Researcher: The target is a RidA family protein from Agromyces tardus: MGGQVPSPVGFPGDATVRRIADVTITIDTASVDEGGRFVHADDAVAQLCLALVRLEAELTARGLGLSDVVRMRVLAVDPNEAAELADLALERFQPIGAAPEIRCLHVGRMTSPGMLVALSADVTDTTLDREPDESDHEPKD

The starting binder is a nanobody: QVQLQESGGGLVQAGGSLRLSCAASGNPRSTLVLGWYRQAPGKEREFVAAISQKRSTYYADSVKGRFTISRDNAKNTVYLQMNSLKPEDTAVYYCASLVSNYWGQGTQVTVSS

The predicted pose of the binder on its target:
Amino acid sequence: MGGQVPSPVGFPGDATVRRIADVTITIDTASVDEGGRFVHADDAVAQLCLALVRLEAELTARGLGLSDVVRMRVLAVDPNEAAELADLALERFQPIGAAPEIRCLHVGRMTSPGMLVALSADVTDTTLDREPDESDHEPKD
Amino acid sequence: QVQLQESGGGLVQAGGSLRLSCAASGNPRSTLVLGWYRQAPGKEREFVAAISQKRSTYYADSVKGRFTISRDNAKNTVYLQMNSLKPEDTAVYYCASLVSNYWGQGTQVTVSS
């Protein structure tokens, strides 16, 4: 084409291009603290729960929530645990009535010894398009 | 599935200490990771601390160094020791199953200036 892209630095096309339609972002979390230090070595369920807590915190910082997660990949080192870990992750969403697509993926290795699970979530970022306004619409009869 | 009963809330002066307890019962899977959330009036519920059945712990930055979570697996009970309390810690504290995303009725903690 594709080589028809004018990339003039300083023209409005470079600075004004934005996607206003529904934007999907990907958030990756693992069992690390805010300083990036790996925690919960050899405890896959604790690692999963912390990765979910961190995902929720990142969503909240963006004005979003777990209900905005459309898809999630549970990356697991042990294939014998992957399905159970995905089932546990799905339980986190059930009380809020959300049903993201959850897949478990076997990965050969992670970079930290004792790291057994990580998450990658695709999230619809509706704050770029419009705020959900059901609360603004007055649910009063 | 899981019942979570909090206790130990109350009124305390800034700089003081309080210990919350949470008795858990029901599905053992739901007690694999237990923790605490809190909600101040007009604010979103926020994560405080969690502990696994293997006693691995994690804390929100806002409470790290001041709060300690622990558990007694024989009693299926989790504790939150809160030291150096600040007025900003005033909230309803909820015990939660982080696996099943269920929580109890909450216990009020009020920290006066």
């Amino acid at each position: 084409m594709g080589g028809q892209v004018p990339s003039p630095v300083g023209f409005p096309g470079d600075a004004t291009v934005r996607r206003i339609a529904d934007v999907t972002i990907t958030i990756d979390t693992a069992s690390v603290d805010e300083g990036g230090r790996f925690v919960h070595a050899d405890d896959a369920v604790a690692q999963l729960c912390l990765a979910l807590v961190r995902l929720e915190a990142e969503l909240t910082a963006r004005g979003l929530g777990l209900s905005d997660v459309v898809r999630m990949r549970v990356l697991a080192v042990d294939p014998n645990e992957a399905a159970e870990l995905a089932d546990l992750a799905l339980e986190r969403f059930q009380p809020i009535g959300a049903a993201p697509e959850i897949r478990c993926l076997h990965v050969g290795r992670m970079t930290s010894p004792g790291m057994l699970v990580a998450l990658s979530a695709d999230v619809t970022d509706t704050t770029l398009d419009r705020e959900p306004d059901e609360s603004d619409h007055e649910p009063k009869d | 599935q899981v019942q979570l009963q909090e206790s130990g809330g109350g009124l305390v002066q800034a700089g003081g200490s309080l210990r919350l307890s949470c008795a858990a019962s029901g599905n053992p899977r739901s007690t694999l990771v237990l923790g605490w959330y809190r909600q101040a009036p007009g604010k979103e519920r926020e994560f405080v601390a969690a502990i696994s059945q293997k006693r691995s712990t994690y804390y929100a930055d806002s409470v790290k160094g001041r709060f300690t979570i622990s558990r007694d697996n024989a009693k299926n009970t989790v504790y939150l020791q809160m030291n150096s309390l600040k007025p900003e810690d005033t909230a309803v504290y909820y015990c939660a199953s982080l696996v099943s995303n269920y929580w109890g009725q909450g216990t009020q903690v009020t920290v006066s200036s």

Both are numbered sequentially, without an antibody scheme. Where is the site?

Modeller: It spans a hydrophobic helical patch on the target (V45, A46, C49, L50, V53), a more charged helical stretch (D87, L88, E91, R92, P95), and loops carrying D33, E34, V39, H40 and D43. Every structure and binding effect here is computed, not measured.

Researcher: How should S52->Q, in CDR2, be ranked against the starting design?

Modeller: Far below it, by prediction. Serine hydrogen-bonds to target D43, whereas the glutamine variant has no reliable pose. The longer side chain probably lacks room.

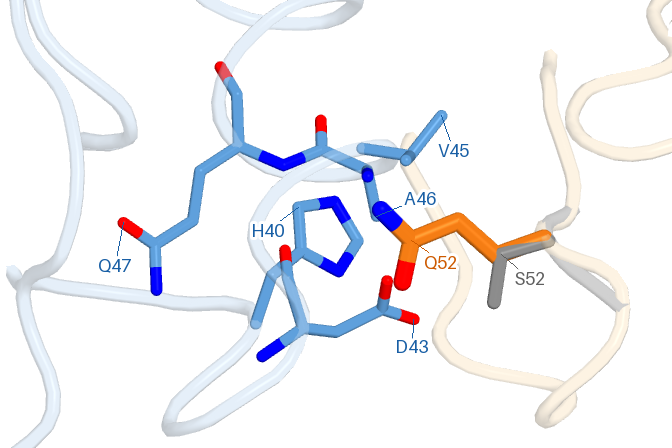
S52->Q laid onto the earlier pose, with the old side chain gray, the new one orange, and target residues including H40, D43 and A46 blue. Each close-up shows one of several predicted models, with close polar atoms joined by dashes; the text goes by what most predictions agree on, which may be fewer bonds.

Researcher: Tell me if L98->R, in CDR3, compromises binding.

Modeller: It doesn't; predicted binding strengthens, making this the current lead. Arginine keeps leucine's packing against target C49 and V53, and its backbone gains a hydrogen bond to target R92. Its hydrocarbon stem can apparently stand in for leucine. Binder V99 also reaches target C49, while binder D61 leaves the like-charged target E34.

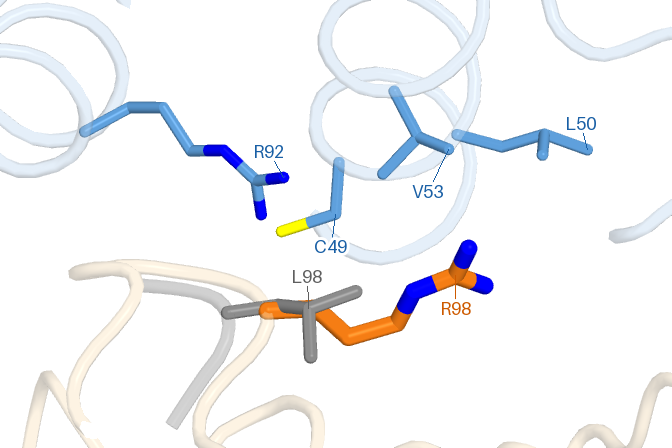
L98->R with target C49, L50, V53 and R92.

Researcher: Choose one label for neighbouring V99->H: beneficial, detrimental, or neutral.

Modeller: Strongly detrimental in the model. Valine rests against target C49 and E91, but histidine only grazes that area. The pose shifts, and binder R98 and N101 lose contacts with target R92. A larger, polar ring seems to fit poorly here.

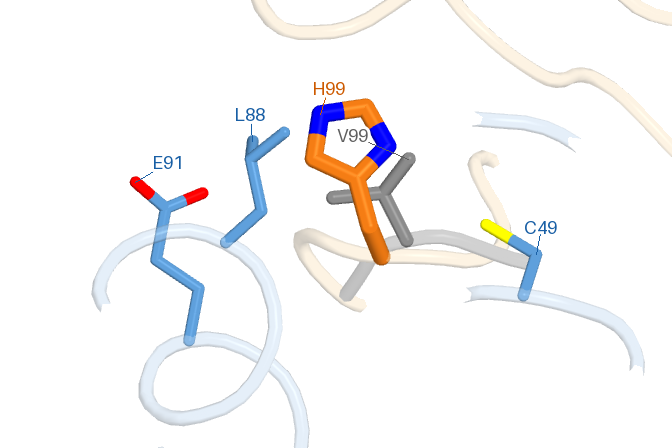
V99->H with target C49, L88 and E91.

Researcher: Where does R98->T rank against the current lead?

Modeller: Far below it in predicted binding. Threonine gives up the packing against target C49 and V53 and the backbone bond to target R92, and binder V99 loses target E91. It is probably too short to cover the hydrophobic patch.

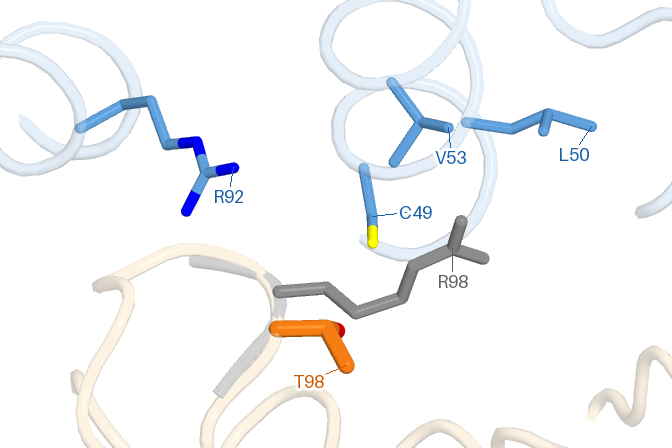
R98->T with target C49, L50, V53 and R92.

Researcher: Does S100->T, in CDR3, compromise binding?

Modeller: No, predicted binding is about the same, and serine stays. Either residue only brushes target E91 and P95, so the added methyl seems to have little to engage.

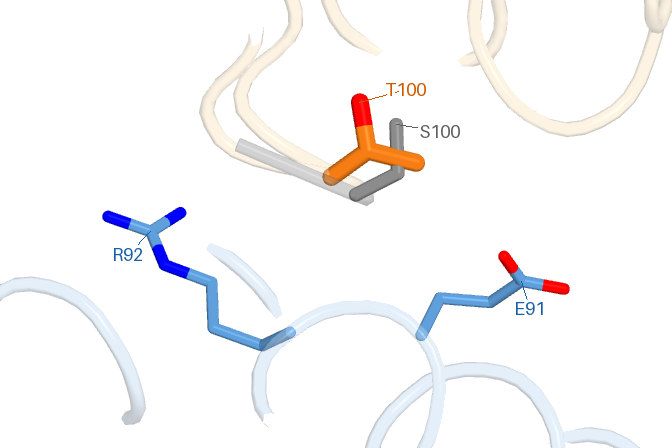
S100->T with target E91 and R92.

Researcher: Is V99->E beneficial, detrimental, or neutral?

Modeller: Predicted to be severely detrimental. Valine's packing against target C49 and E91 gives way to an uncertain pose. A carboxylate there could repel that glutamate, and together with histidine this suggests a need for a compact, nonpolar residue.

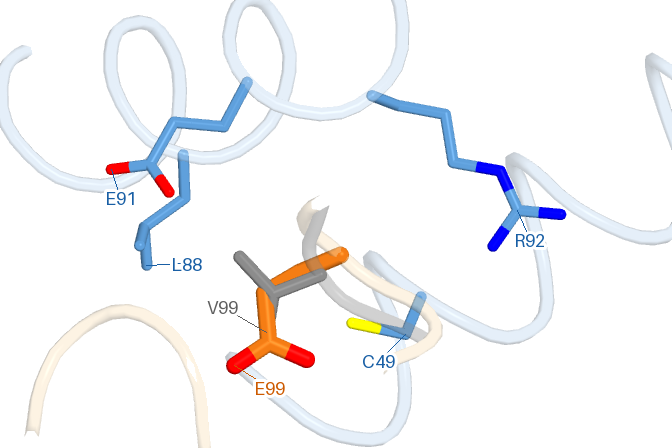
V99->E laid onto the earlier pose, with target C49, L88, E91 and R92.

Researcher: How should V33->W, in CDR1, be ranked?

Modeller: Far below the current lead, as modelled. Valine nestles against target V45, A46 and C49, while tryptophan leaves no dependable pose. The patch is hydrophobic, but an indole is probably too bulky for it.

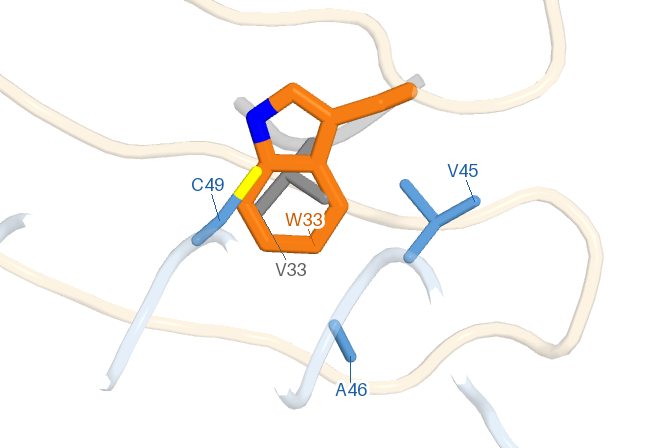
V33->W with target V45, A46 and C49.

Researcher: Tell me if S56->R, in CDR2, compromises binding.

Modeller: Yes, predicted binding suffers badly. Serine hydrogen-bonds to target H40, and with arginine the binder cannot be placed confidently. Acidic target residues lie nearby, but size may outweigh any charge attraction.

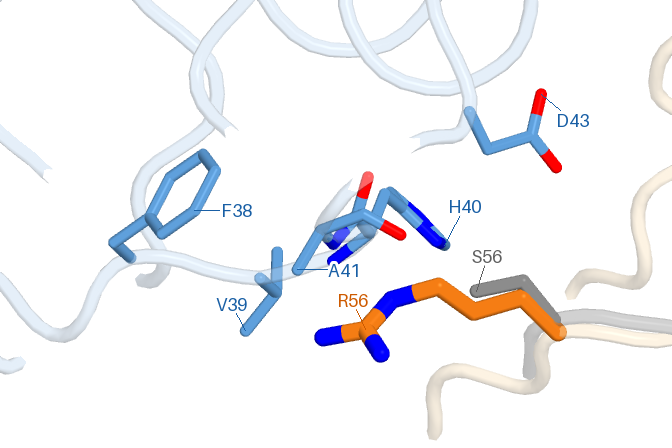
S56->R laid onto the earlier pose, with target V39, H40 and D43.

Researcher: Which label fits S52->K?

Modeller: Detrimental, by a large predicted margin. Lysine could in principle replace serine's hydrogen bond to target D43 with a salt bridge, yet no convincing pose emerges. As with glutamine, length is the likely problem.

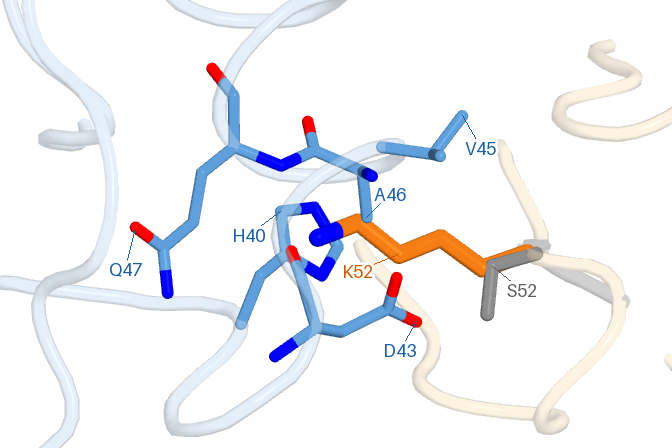
S52->K laid onto the earlier pose, with target H40, D43 and A46.

Researcher: How does Y102->F, in CDR3, rank against the current lead?

Modeller: About level in the prediction, so tyrosine stays. It only skims target P95, and phenylalanine makes no consistent contact. The hydroxyl appears dispensable at this edge of the interface.

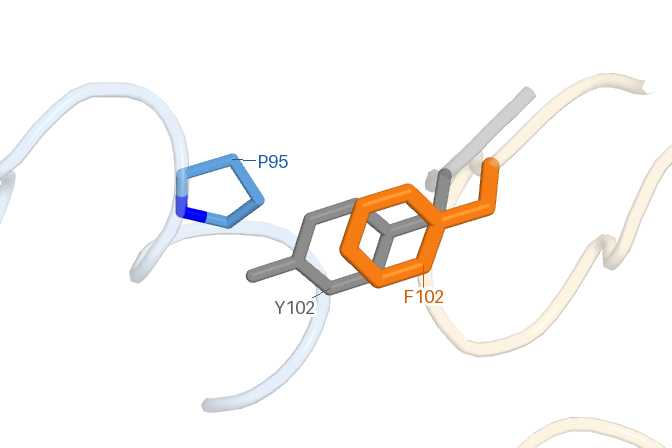
Y102->F with target P95.

Researcher: Does R98->F compromise binding?

Modeller: Yes, it is expected to weaken it. Phenylalanine keeps the contacts with target C49, V53 and R92. Binder V99 loses target C49, but there are gains too, including a hydrogen bond from binder Y37 to target R92 and a salt bridge from binder R45 to target E56. The contacts don't readily explain the drop.

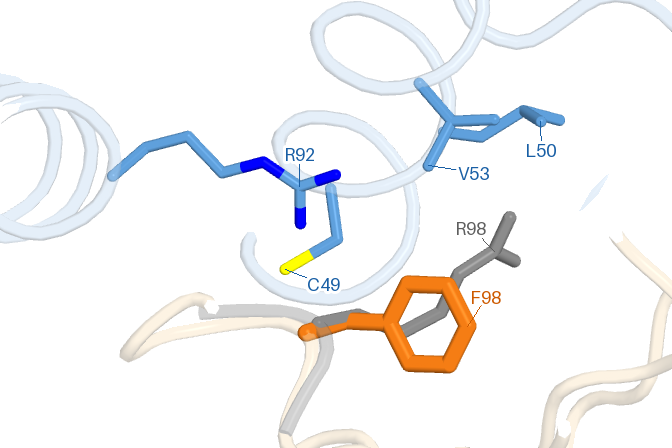
R98->F with target C49, L50, V53 and R92.

Researcher: Choose a label for S30->L, in CDR1.

Modeller: Beneficial, by prediction, and it joins R98 in the current lead. Serine hardly reaches target E91, whereas leucine lies against it, plausibly along the glutamate's hydrocarbon portion. That seems to outweigh binder N101 losing its packing against target R92.

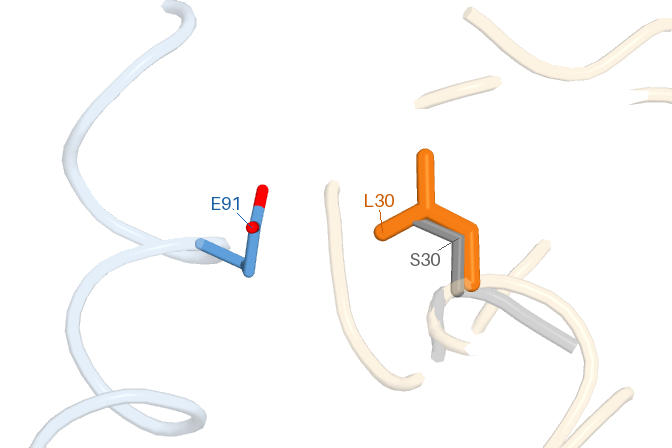
S30->L with target E91.

Researcher: How should the step Y58->Q, in CDR2, be ranked?

Modeller: Above the current lead in modelled binding, so it is carried forward. Glutamine keeps tyrosine's contacts with target V39 and L50 but drops target D33. Binder V33 gains packing against target A46, binder S56 hydrogen-bonds to target D43, and the backbone of binder D61 bonds to target E34, though binder R29 loses target L88. A slimmer, flexible side chain may let its neighbours settle better.

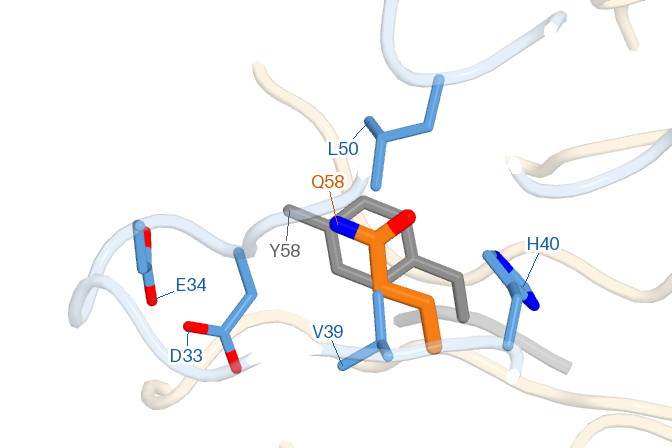
Y58->Q with target D33, E34, V39, H40 and L50.

Researcher: Tell me if S56->V compromises binding.

Modeller: Yes, computed binding is weaker. Valine still sits against target H40 and D43 but lacks the hydroxyl that hydrogen-bonds to both. Binder K54, Q58 and D61 also lose some packing, and new hydrogen bonds from binder Q58 and N101 apparently don't compensate. Taken with arginine, this suggests the position needs to be both small and polar.

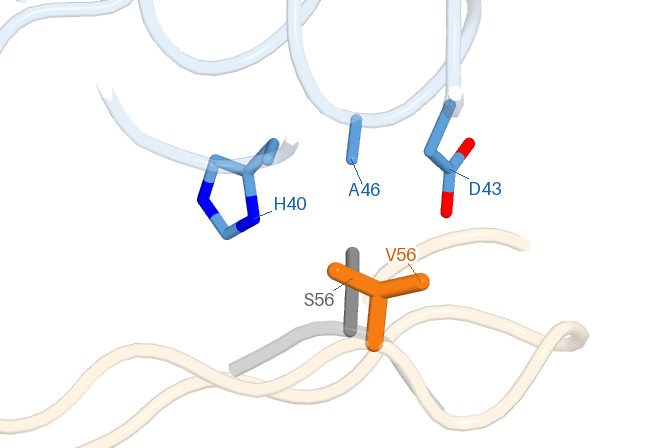
S56->V with target H40, D43 and A46.

Researcher: With L30 and Q58 now in the binder, is R98->F beneficial, detrimental, or neutral?

Modeller: Detrimental again in the prediction. The ring keeps the contacts with target V53 and R92 and adds C49. However, binder S56 loses its hydrogen bond to target D43, binder V99 its packing against target L88, and binder S100 its bond to the backbone of target E91. A rigid ring may suit the surrounding interface less well than flexible arginine.

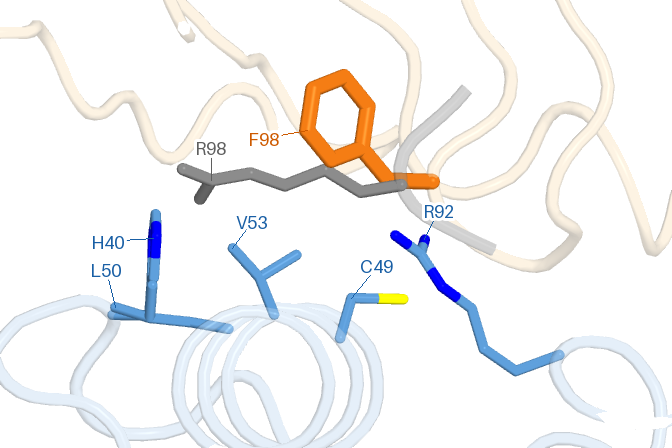
R98->F with target H40, C49, L50, V53 and R92.

Researcher: Where does T57->W, in CDR2, rank?

Modeller: Roughly level with the current lead, as predicted, and the swap isn't kept. Both residues make only glancing contact with target H40, so the extra bulk probably points away from the interface.

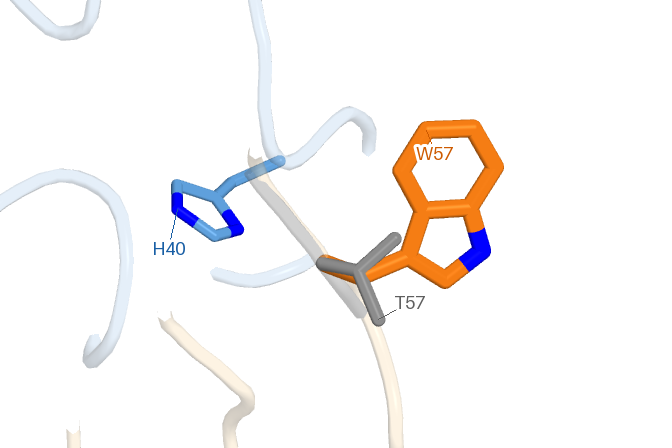
T57->W with target H40.

Researcher: Does Q58->F compromise binding?

Modeller: Yes, severely, according to the model. Phenylalanine lies against target H40 and A46 instead of V39 and L50. Binder S56 loses its hydrogen bond to target H40, binder V33 loses target A46, and binder R29 loses its salt bridge to target D87. Despite some new contacts elsewhere, the ring seems to intrude on its neighbours' partners. Like tyrosine, it fares worse than glutamine.

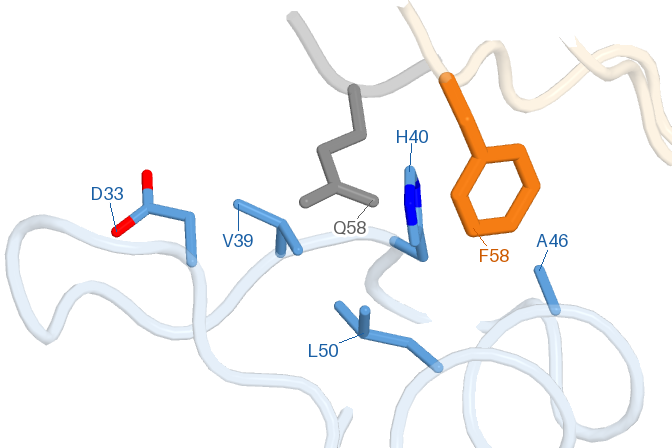
Q58->F with target D33, V39, H40, A46 and L50.

Researcher: Which design is best overall?

Modeller: The one carrying L98->R, S30->L and Y58->Q. It has a confidently modelled interface and is predicted to bind far better than the start: QVQLQESGGGLVQAGGSLRLSCAASGNPRLTLVLGWYRQAPGKEREFVAAISQKRSTQYADSVKGRFTISRDNAKNTVYLQMNSLKPEDTAVYYCASRVSNYWGQGTQVTVSS

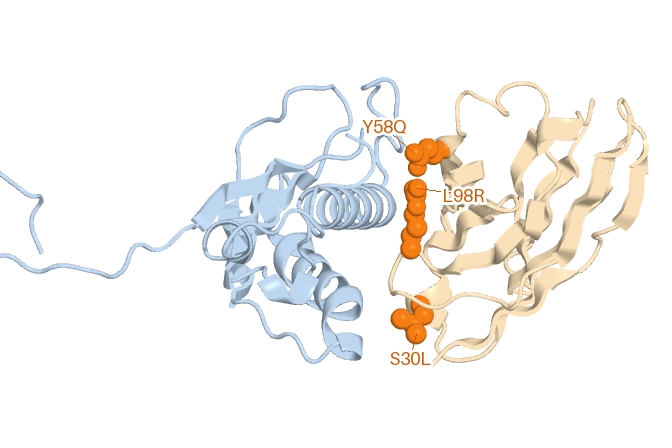
The whole final complex, with the target pale blue, the binder pale orange, and side chains that differ from the start as orange spheres.

Researcher: What does this target want from a binder?

Modeller: Over the target's hydrophobic patch, the predictions favor compact, nonpolar binder residues at V33 and V99, plus a long, flexible R98 that covers target V53 while its backbone bonds to target R92. Beside target H40 and D43, they favor small hydroxyl side chains at binder S52 and S56, with glutamine at binder 58 against target V39 and L50. On the charged helix, binder R29 forms salt bridges with target D87 and E91, although no swap tests it, and binder L30 adds packing.

The predictions argue against long side chains at binder 52, arginine or valine at 56, tryptophan at 33, histidine or glutamate at 99, threonine or phenylalanine at 98, and aromatic rings at 58. Binder positions 57, 100 and 102 tolerate the swaps tried, with no predicted gain.